Antibody variants against a PadR-family transcription regulator

The target is a protein containing the N-terminal domain of the PadR family of transcription regulators. The site addressed here is a largely helical surface, rich in lysine and arginine and bordered by strands bearing aromatic side chains. The binder is an antibody Fv, with residues numbered sequentially along each chain.

Target sequence: MNTDNAKSQMRKGMLEYCVLLLLSRQASYATDIIAQLKEAELIVVEGTLYPLLSRLKKDGLLSYQWQESTQGPPRKYYELTEDGRTALQELNSAWAQLTRTVDLLKQNQV

Starting antibody: VH: EVQLVQSGAEVKKPGSSVKVSCKASGYTFTSYDMSWVRQAPGQGLEWMGEIFPEEDYTYYAQKFQGRVTITADESTSTAYMELSSLRSEDTAVYYCARDGDDGIPAAYWGQGTLVTVSS VL: NFMLTQPHSVSESPGKTVTISCTRSSGSFGYGSVQWYQQRPGSAPTTVIYRIDKRLSGVPDRFSGSIDSSSNSASLTISGLKTEDEADYYCQSFDYSTGDEVFGGGTKLTVL

Co-folded model of the target and the binder:
Amino acid sequence: MNTDNAKSQMRKGMLEYCVLLLLSRQASYATDIIAQLKEAELIVVEGTLYPLLSRLKKDGLLSYQWQESTQGPPRKYYELTEDGRTALQELNSAWAQLTRTVDLLKQNQV
Amino acid sequence: EVQLVQSGAEVKKPGSSVKVSCKASGYTFTSYDMSWVRQAPGQGLEWMGEIFPEEDYTYYAQKFQGRVTITADESTSTAYMELSSLRSEDTAVYYCARDGDDGIPAAYWGQGTLVTVSS
Amino acid sequence: NFMLTQPHSVSESPGKTVTISCTRSSGSFGYGSVQWYQQRPGSAPTTVIYRIDKRLSGVPDRFSGSIDSSSNSASLTISGLKTEDEADYYCQSFDYSTGDEVFGGGTKLTVL
């Protein structure tokens, strides 16, 4: 197994979940999502985030509104839809199950 | 009323480039993302890429990476698709398509632009 | 990296029901990851179904969409067929591994 490739695949699988988690706390601009992911030590570039936000919007998990700004043109302000909250609850359950499994396996290490 | 009006048909030689325009009206141009899709004669639809005008970002389909350039001019509410190094298999109708409200995919389509590549 | 496979053609009589399948070769359909487009000869495509089963405004309620997880396929169903339904139909989904949008090969519906 190429460990660099394995790390990349693990990060891809988490990014959707992390974005839904952030937006469940409050609606945010894309730049705020990047900053919050960086604070949580998950570095994400705009070239990865913007297509993902577009996908989640097209799938009906996000919506956005234009918010007026005193510092320039209006900006997209993303929020979860009801379908997005439902998807997040399913991912929360899957993550809890995965975490339990990994923790049990780690307990048996020598 | 949302309208997407594309430039007229073009005939091109192999090895040249073509630039198709898509003029938008009836809405705030930067508020919606726009895709480009092509269709060769008698064939299916093929996605080429998408521009996000507000973010000033463009994503290209893997097949076209390096040959396609998608741009937008906010001042004229016009999107452009340029395809370089043309080959006979690039003969197709090229469409622009705008997302709808609430992110509904490809809710509005331009009329199409036929590009014929022949020697 | 997946393909969407549709039957090349289907036909049925006016007033009857037809189902057009769209089978995904690998991975599952995501949340809301199926669109259906109608294209009449000489015309641009139009969206009829988005997010699996939702009709675009103005699309008759005789058009419906569904997913069958066991066969990993999506379906477009048209009941009460009318001659105006004669067209090519394309399914579409998103490829998370590449970031590309993927179309099926298209199905020609003939109403006899």

All structures and binding outcomes here are computed, not measured. Each variant is made from and compared with the reference, the best design so far, initially the starting antibody.

The first variant has tryptophan in place of heavy-chain Asp99, a CDR-H3 residue that only grazes target Lys57 and Lys58. According to the prediction, it binds worse than the reference. No reliable pose emerges, but a bulky, neutral ring plausibly suits these lysines less well than a small acid does.

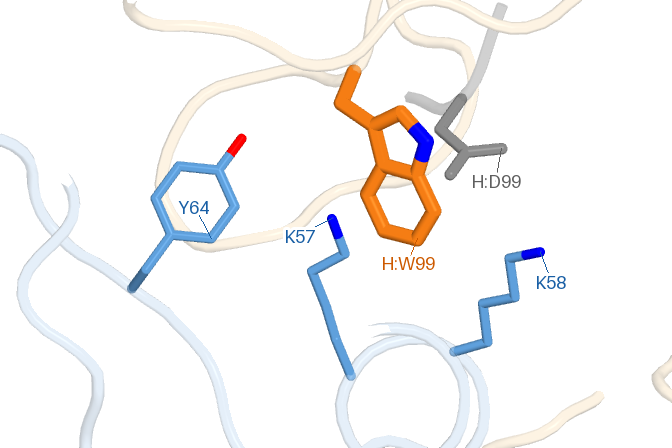
Tryptophan in place of heavy-chain Asp99, with the old side chain gray, the new one orange, and target Lys57, Lys58 and Tyr64 blue. In every panel, a dashed line is a polar contact in that particular model; only those that persist from model to model count as bonds in the text.

In CDR-L1, arginine is put in place of light-chain Gly30, which has no lasting contact with the target. Against the reference, this mutation likely wins on predicted binding. The arginine forms a salt bridge with target Glu16, and neighbouring light-chain Tyr31 now lies against that glutamate and hydrogen-bonds to it. Pairing opposite charges from a previously idle position probably explains the gain, and the variant becomes the reference.

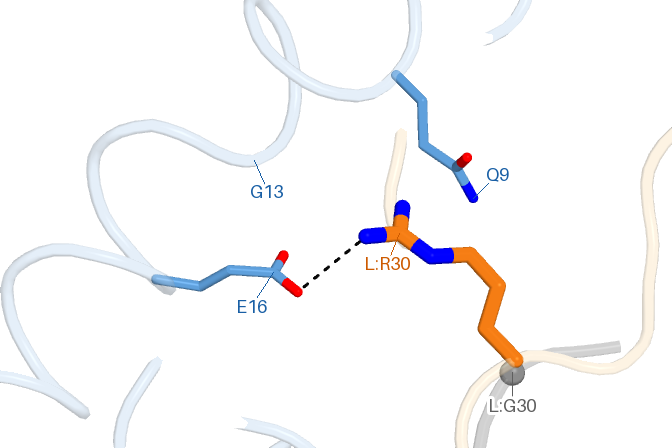
Arginine in place of light-chain Gly30, with target Gln9, Gly13 and Glu16.

Tryptophan in place of heavy-chain Ser35 enlarges a CDR-H1 residue that just reaches target Lys58. Predicted affinity is maintained. The ring only brushes target Arg55 and Lys58, so its bulk apparently adds little useful surface. Serine stays in the reference.

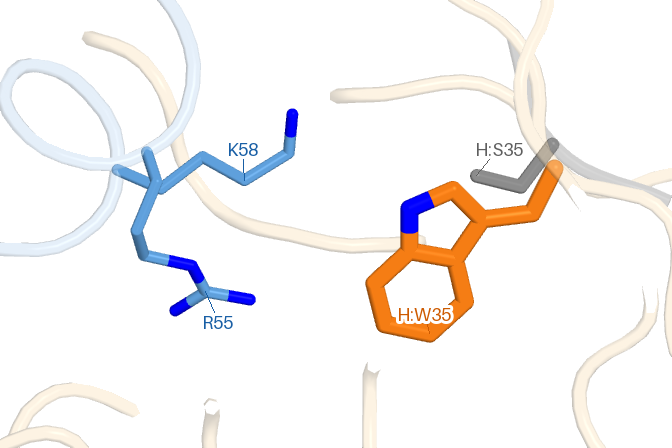
Tryptophan in place of heavy-chain Ser35, with target Arg55 and Lys58.

The next variant has glutamine in place of light-chain Asp95, a CDR-L3 residue without a consistent target partner. Computationally, it binds comparably to the reference and is not kept. Glutamine finds no partner either. Light-chain Tyr31 loses its contacts with target Glu16, which suggests that they are dispensable.

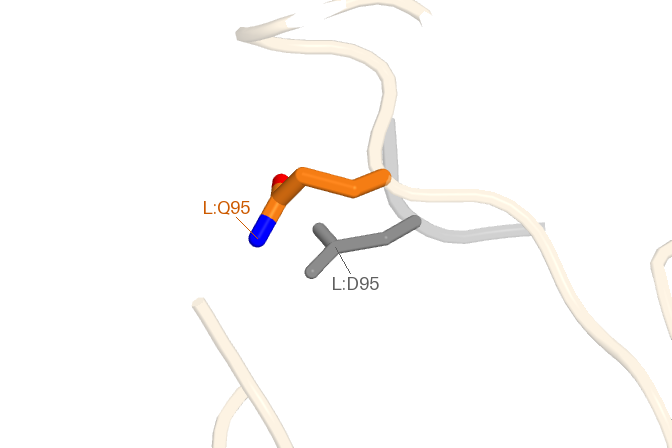
Glutamine in place of light-chain Asp95, with no target residue near enough to be drawn.

Asparagine in place of the adjacent light-chain Tyr96 removes a ring that rests against target Arg55 and Asp59 and hydrogen-bonds to the latter. The variant is predicted to bind no differently from the reference. A backbone hydrogen bond links the new residue to Arg55, and adjustments elsewhere, including a hydrogen bond between heavy-chain Glu50 and target Ser54, may compensate for the lost contacts. Tyrosine is retained.

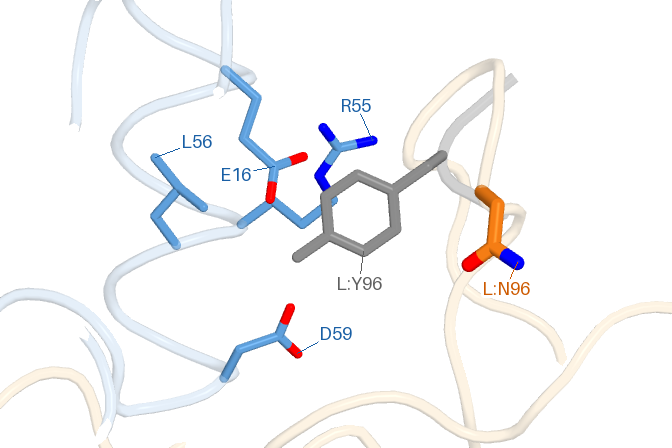
Asparagine in place of light-chain Tyr96, with target Glu16, Arg55, Leu56 and Asp59.

In CDR-L2, asparagine is put in place of light-chain Arg51, which hydrogen-bonds to the backbone of target Lys57 and Lys58 and lies across Asp59 and Gly60. Against the reference, the mutation is expected to lose heavily on binding, and it is dropped. The complex can no longer be modelled with confidence. Arginine seems well suited to the exposed carbonyl groups where this target helix ends, whereas asparagine lacks its reach and positive charge.

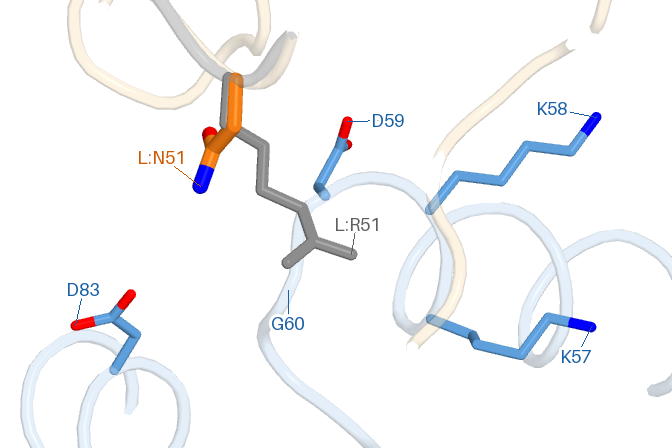
Asparagine in place of light-chain Arg51, laid onto the reference pose, with target Lys57, Lys58, Asp59 and Gly60.

Arginine in place of heavy-chain Ser35 returns to the position that lightly touches target Lys58. Predicted affinity decreases relative to the reference, which stands. The arginine presses against that lysine, bringing like charges together. Since tryptophan is tolerated here, repulsion is a likelier cause than size.

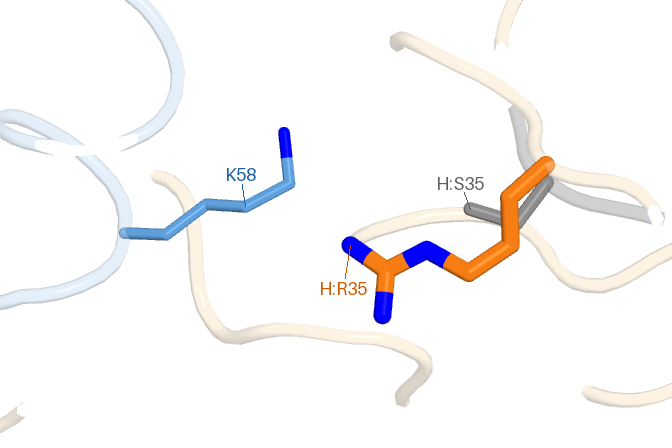
Arginine in place of heavy-chain Ser35, with target Lys58.

Threonine in place of light-chain Arg51 puts a small hydroxyl-bearing residue where arginine meets the target from Lys57 to Gly60. Computationally, this variant binds very unfavorably compared with the reference and is set aside. Threonine makes no persistent contact, and the antibody shifts, separating heavy-chain Tyr57 from target Gly47 and moving the salt bridge of heavy-chain Asp99 from target Lys58 to Lys57. Together with the asparagine result, this suggests that Arg51 helps hold the whole antibody in position.

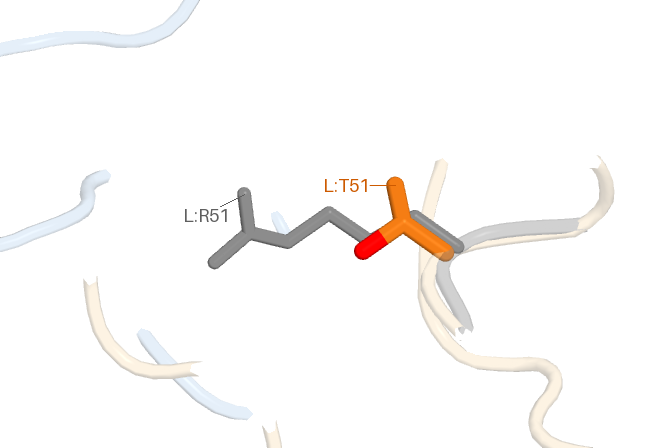
Threonine in place of light-chain Arg51, with the reference laid onto the variant's pose and no target residue near enough to be drawn.

Another variant has aspartate in place of heavy-chain Ser31, a CDR-H1 residue that touches target Trp66 and shares a backbone hydrogen bond with Tyr64. According to the prediction, it binds about as well as the reference. The Trp66 contact survives while the hydrogen bond disappears, so that bond may contribute little. The mutation is not carried forward.

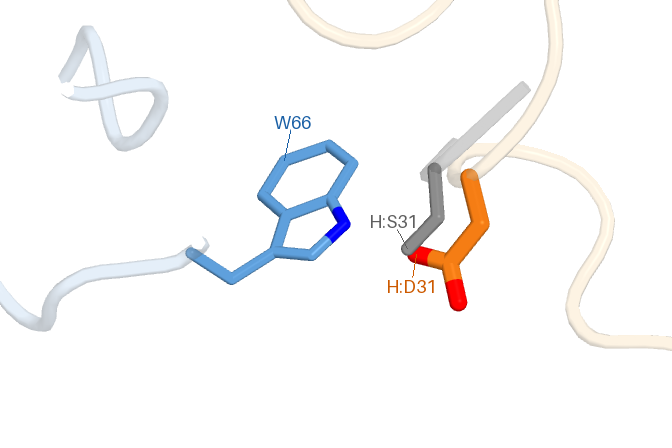
Aspartate in place of heavy-chain Ser31, with target Trp66.

Tyrosine is next put in place of heavy-chain Asp99, which in the current reference forms a salt bridge with target Lys58. This mutation likely loses on predicted binding by a wide margin, and aspartate stays. As with tryptophan, the pose is too uncertain to describe. Both rings remove a negative charge and add bulk beside the lysine, and either change could be responsible.

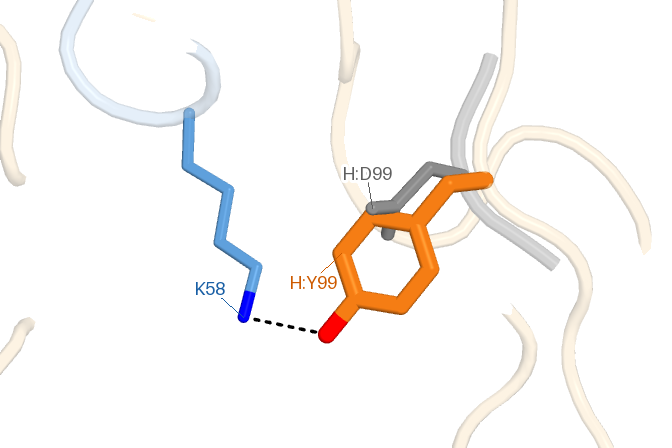
Tyrosine in place of heavy-chain Asp99, with target Lys58.

Histidine in place of heavy-chain Glu54 alters a CDR-H2 residue that leans on target Trp66. Predicted affinity increases over the reference. Histidine keeps that contact, also lies against target Lys76, and hydrogen-bonds to the backbone of Pro74. Its ring probably makes a better partner for tryptophan and, unlike a carboxylate, can donate a hydrogen bond. This variant, which also carries light-chain Arg30, becomes the reference.

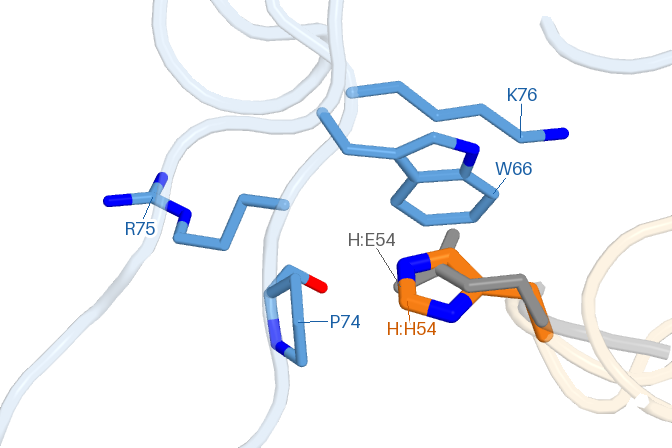
Histidine in place of heavy-chain Glu54, with target Trp66, Pro74, Arg75 and Lys76.

In CDR-H3, proline is put in place of heavy-chain Gly103, which skims target Lys57 and Lys58. Computationally, the variant binds unfavorably compared with the reference and is discarded. Proline makes fuller contact with both lysines and salt bridges appear elsewhere, although light-chain Ser33 loses its hydrogen bond to target Arg55. The contacts do not readily explain the result; the loop may need the flexibility of glycine.

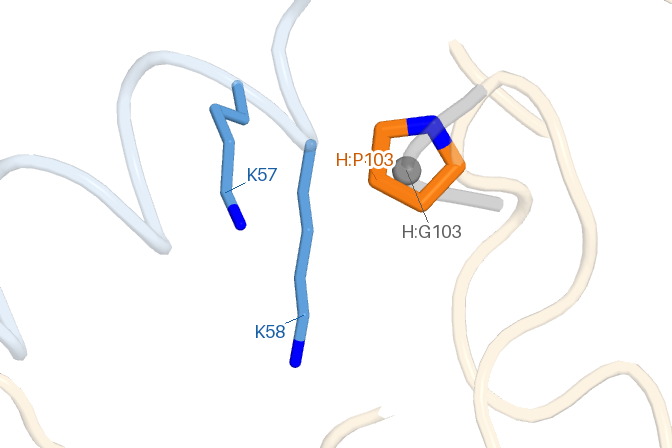
Proline in place of heavy-chain Gly103, with target Lys57 and Lys58.

Asparagine in place of light-chain Ser33 changes a CDR-L1 residue that hydrogen-bonds to target Arg55 and Asp59. The prediction has it binding no differently from the reference. Asparagine keeps the bond to Arg55 and still touches Asp59, so either small polar residue appears adequate. Serine is retained.

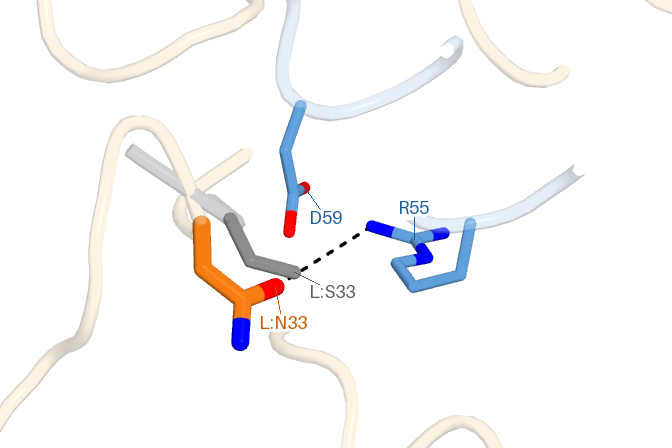
Asparagine in place of light-chain Ser33, with target Arg55 and Asp59.

Leucine in place of light-chain Gly99 adds a side chain at a CDR-L3 position with no regular target contact. Against the reference, it is expected to win on binding. The leucine settles against target Thr48 and Leu52, and covering this largely nonpolar helical patch presumably outweighs losses elsewhere, such as the contact of heavy-chain Tyr57 with target Pro51. It joins light-chain Arg30 and heavy-chain His54 in the reference.

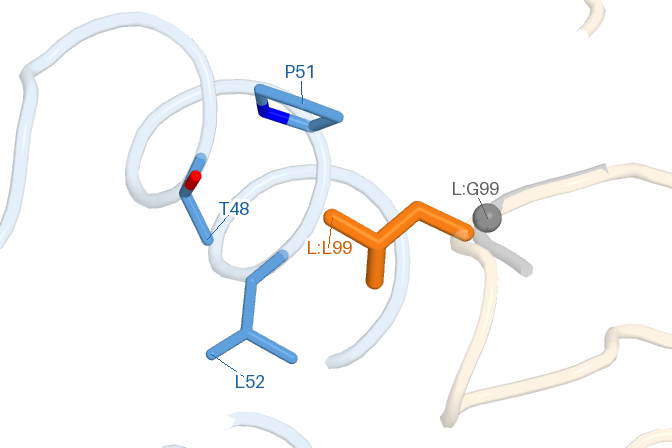
Leucine in place of light-chain Gly99, with target Thr48, Pro51 and Leu52.

Arginine is then put in place of light-chain Tyr96, which now contacts target Glu16, Leu52, Arg55 and Leu56 and hydrogen-bonds to Asp59. Modelled affinity is maintained, and the reference is unchanged. The new arginine forms salt bridges with Glu16 and Asp59, while light-chain Arg30 switches from Glu16 to target Glu90. The charge pairs seem to be rearranged without net benefit.

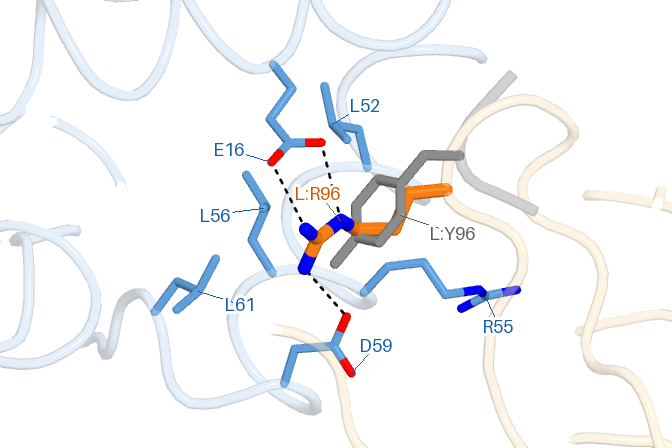
Arginine in place of light-chain Tyr96, with target Glu16, Leu52, Arg55, Leu56, Asp59 and Leu61.

Methionine in place of light-chain Tyr96 presents a flexible, nonpolar side chain to the same target residues. Computationally, it binds comparably to the reference and is not adopted. Methionine keeps only the contact with target Arg55, which also gains a salt bridge from heavy-chain Glu50. As with asparagine and arginine, the surrounding interface appears able to absorb the change.

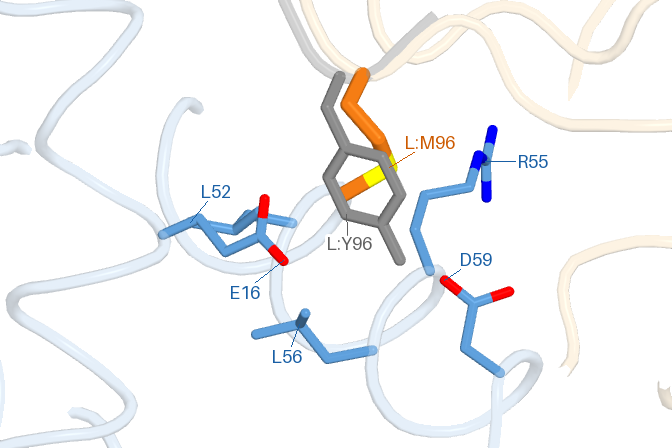
Methionine in place of light-chain Tyr96, with target Glu16, Leu52, Arg55, Leu56 and Asp59.

The best design of the series has arginine in place of light-chain Gly30, histidine in place of heavy-chain Glu54 and leucine in place of light-chain Gly99. It is predicted to bind far better than the starting antibody, through a confidently modelled interface.

Final antibody: VH: EVQLVQSGAEVKKPGSSVKVSCKASGYTFTSYDMSWVRQAPGQGLEWMGEIFPHEDYTYYAQKFQGRVTITADESTSTAYMELSSLRSEDTAVYYCARDGDDGIPAAYWGQGTLVTVSS VL: NFMLTQPHSVSESPGKTVTISCTRSSGSFRYGSVQWYQQRPGSAPTTVIYRIDKRLSGVPDRFSGSIDSSSNSASLTISGLKTEDEADYYCQSFDYSTLDEVFGGGTKLTVL

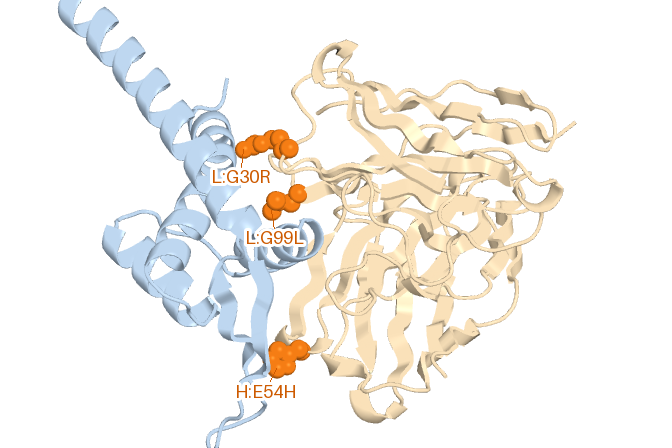
The whole final complex, with the target pale blue, the antibody pale orange and the side chains that differ from the start as orange spheres.

The predictions favor a binder that engages the target helix end around Lys57 and Lys58, with a long, positive hydrogen-bond donor at light-chain Arg51 for the backbone and a small acid at heavy-chain Asp99 for the Lys58 side chain. Heavy-chain Glu50 and Glu55 and light-chain Glu101 pair with other basic groups or with Lys58 itself, while heavy-chain Phe52, Tyr57 and Tyr59 cover the surface around target Tyr50 and Pro51, although no variant tests these positions. Around this core, the predictions favor a positive residue at light-chain position 30 near target Glu16, a hydrogen-bonding ring at heavy-chain position 54 beside target Trp66 and Pro74, and an aliphatic residue at light-chain position 99 over target Thr48 and Leu52.

Light-chain positions 33, 95 and 96 and heavy-chain position 31 accept the replacements tried without predicted gain. The predictions disfavor shortening light-chain Arg51 and, in the heavy chain, a large aromatic residue at position 99, proline at position 103, or a positive charge at position 35 next to target Lys58.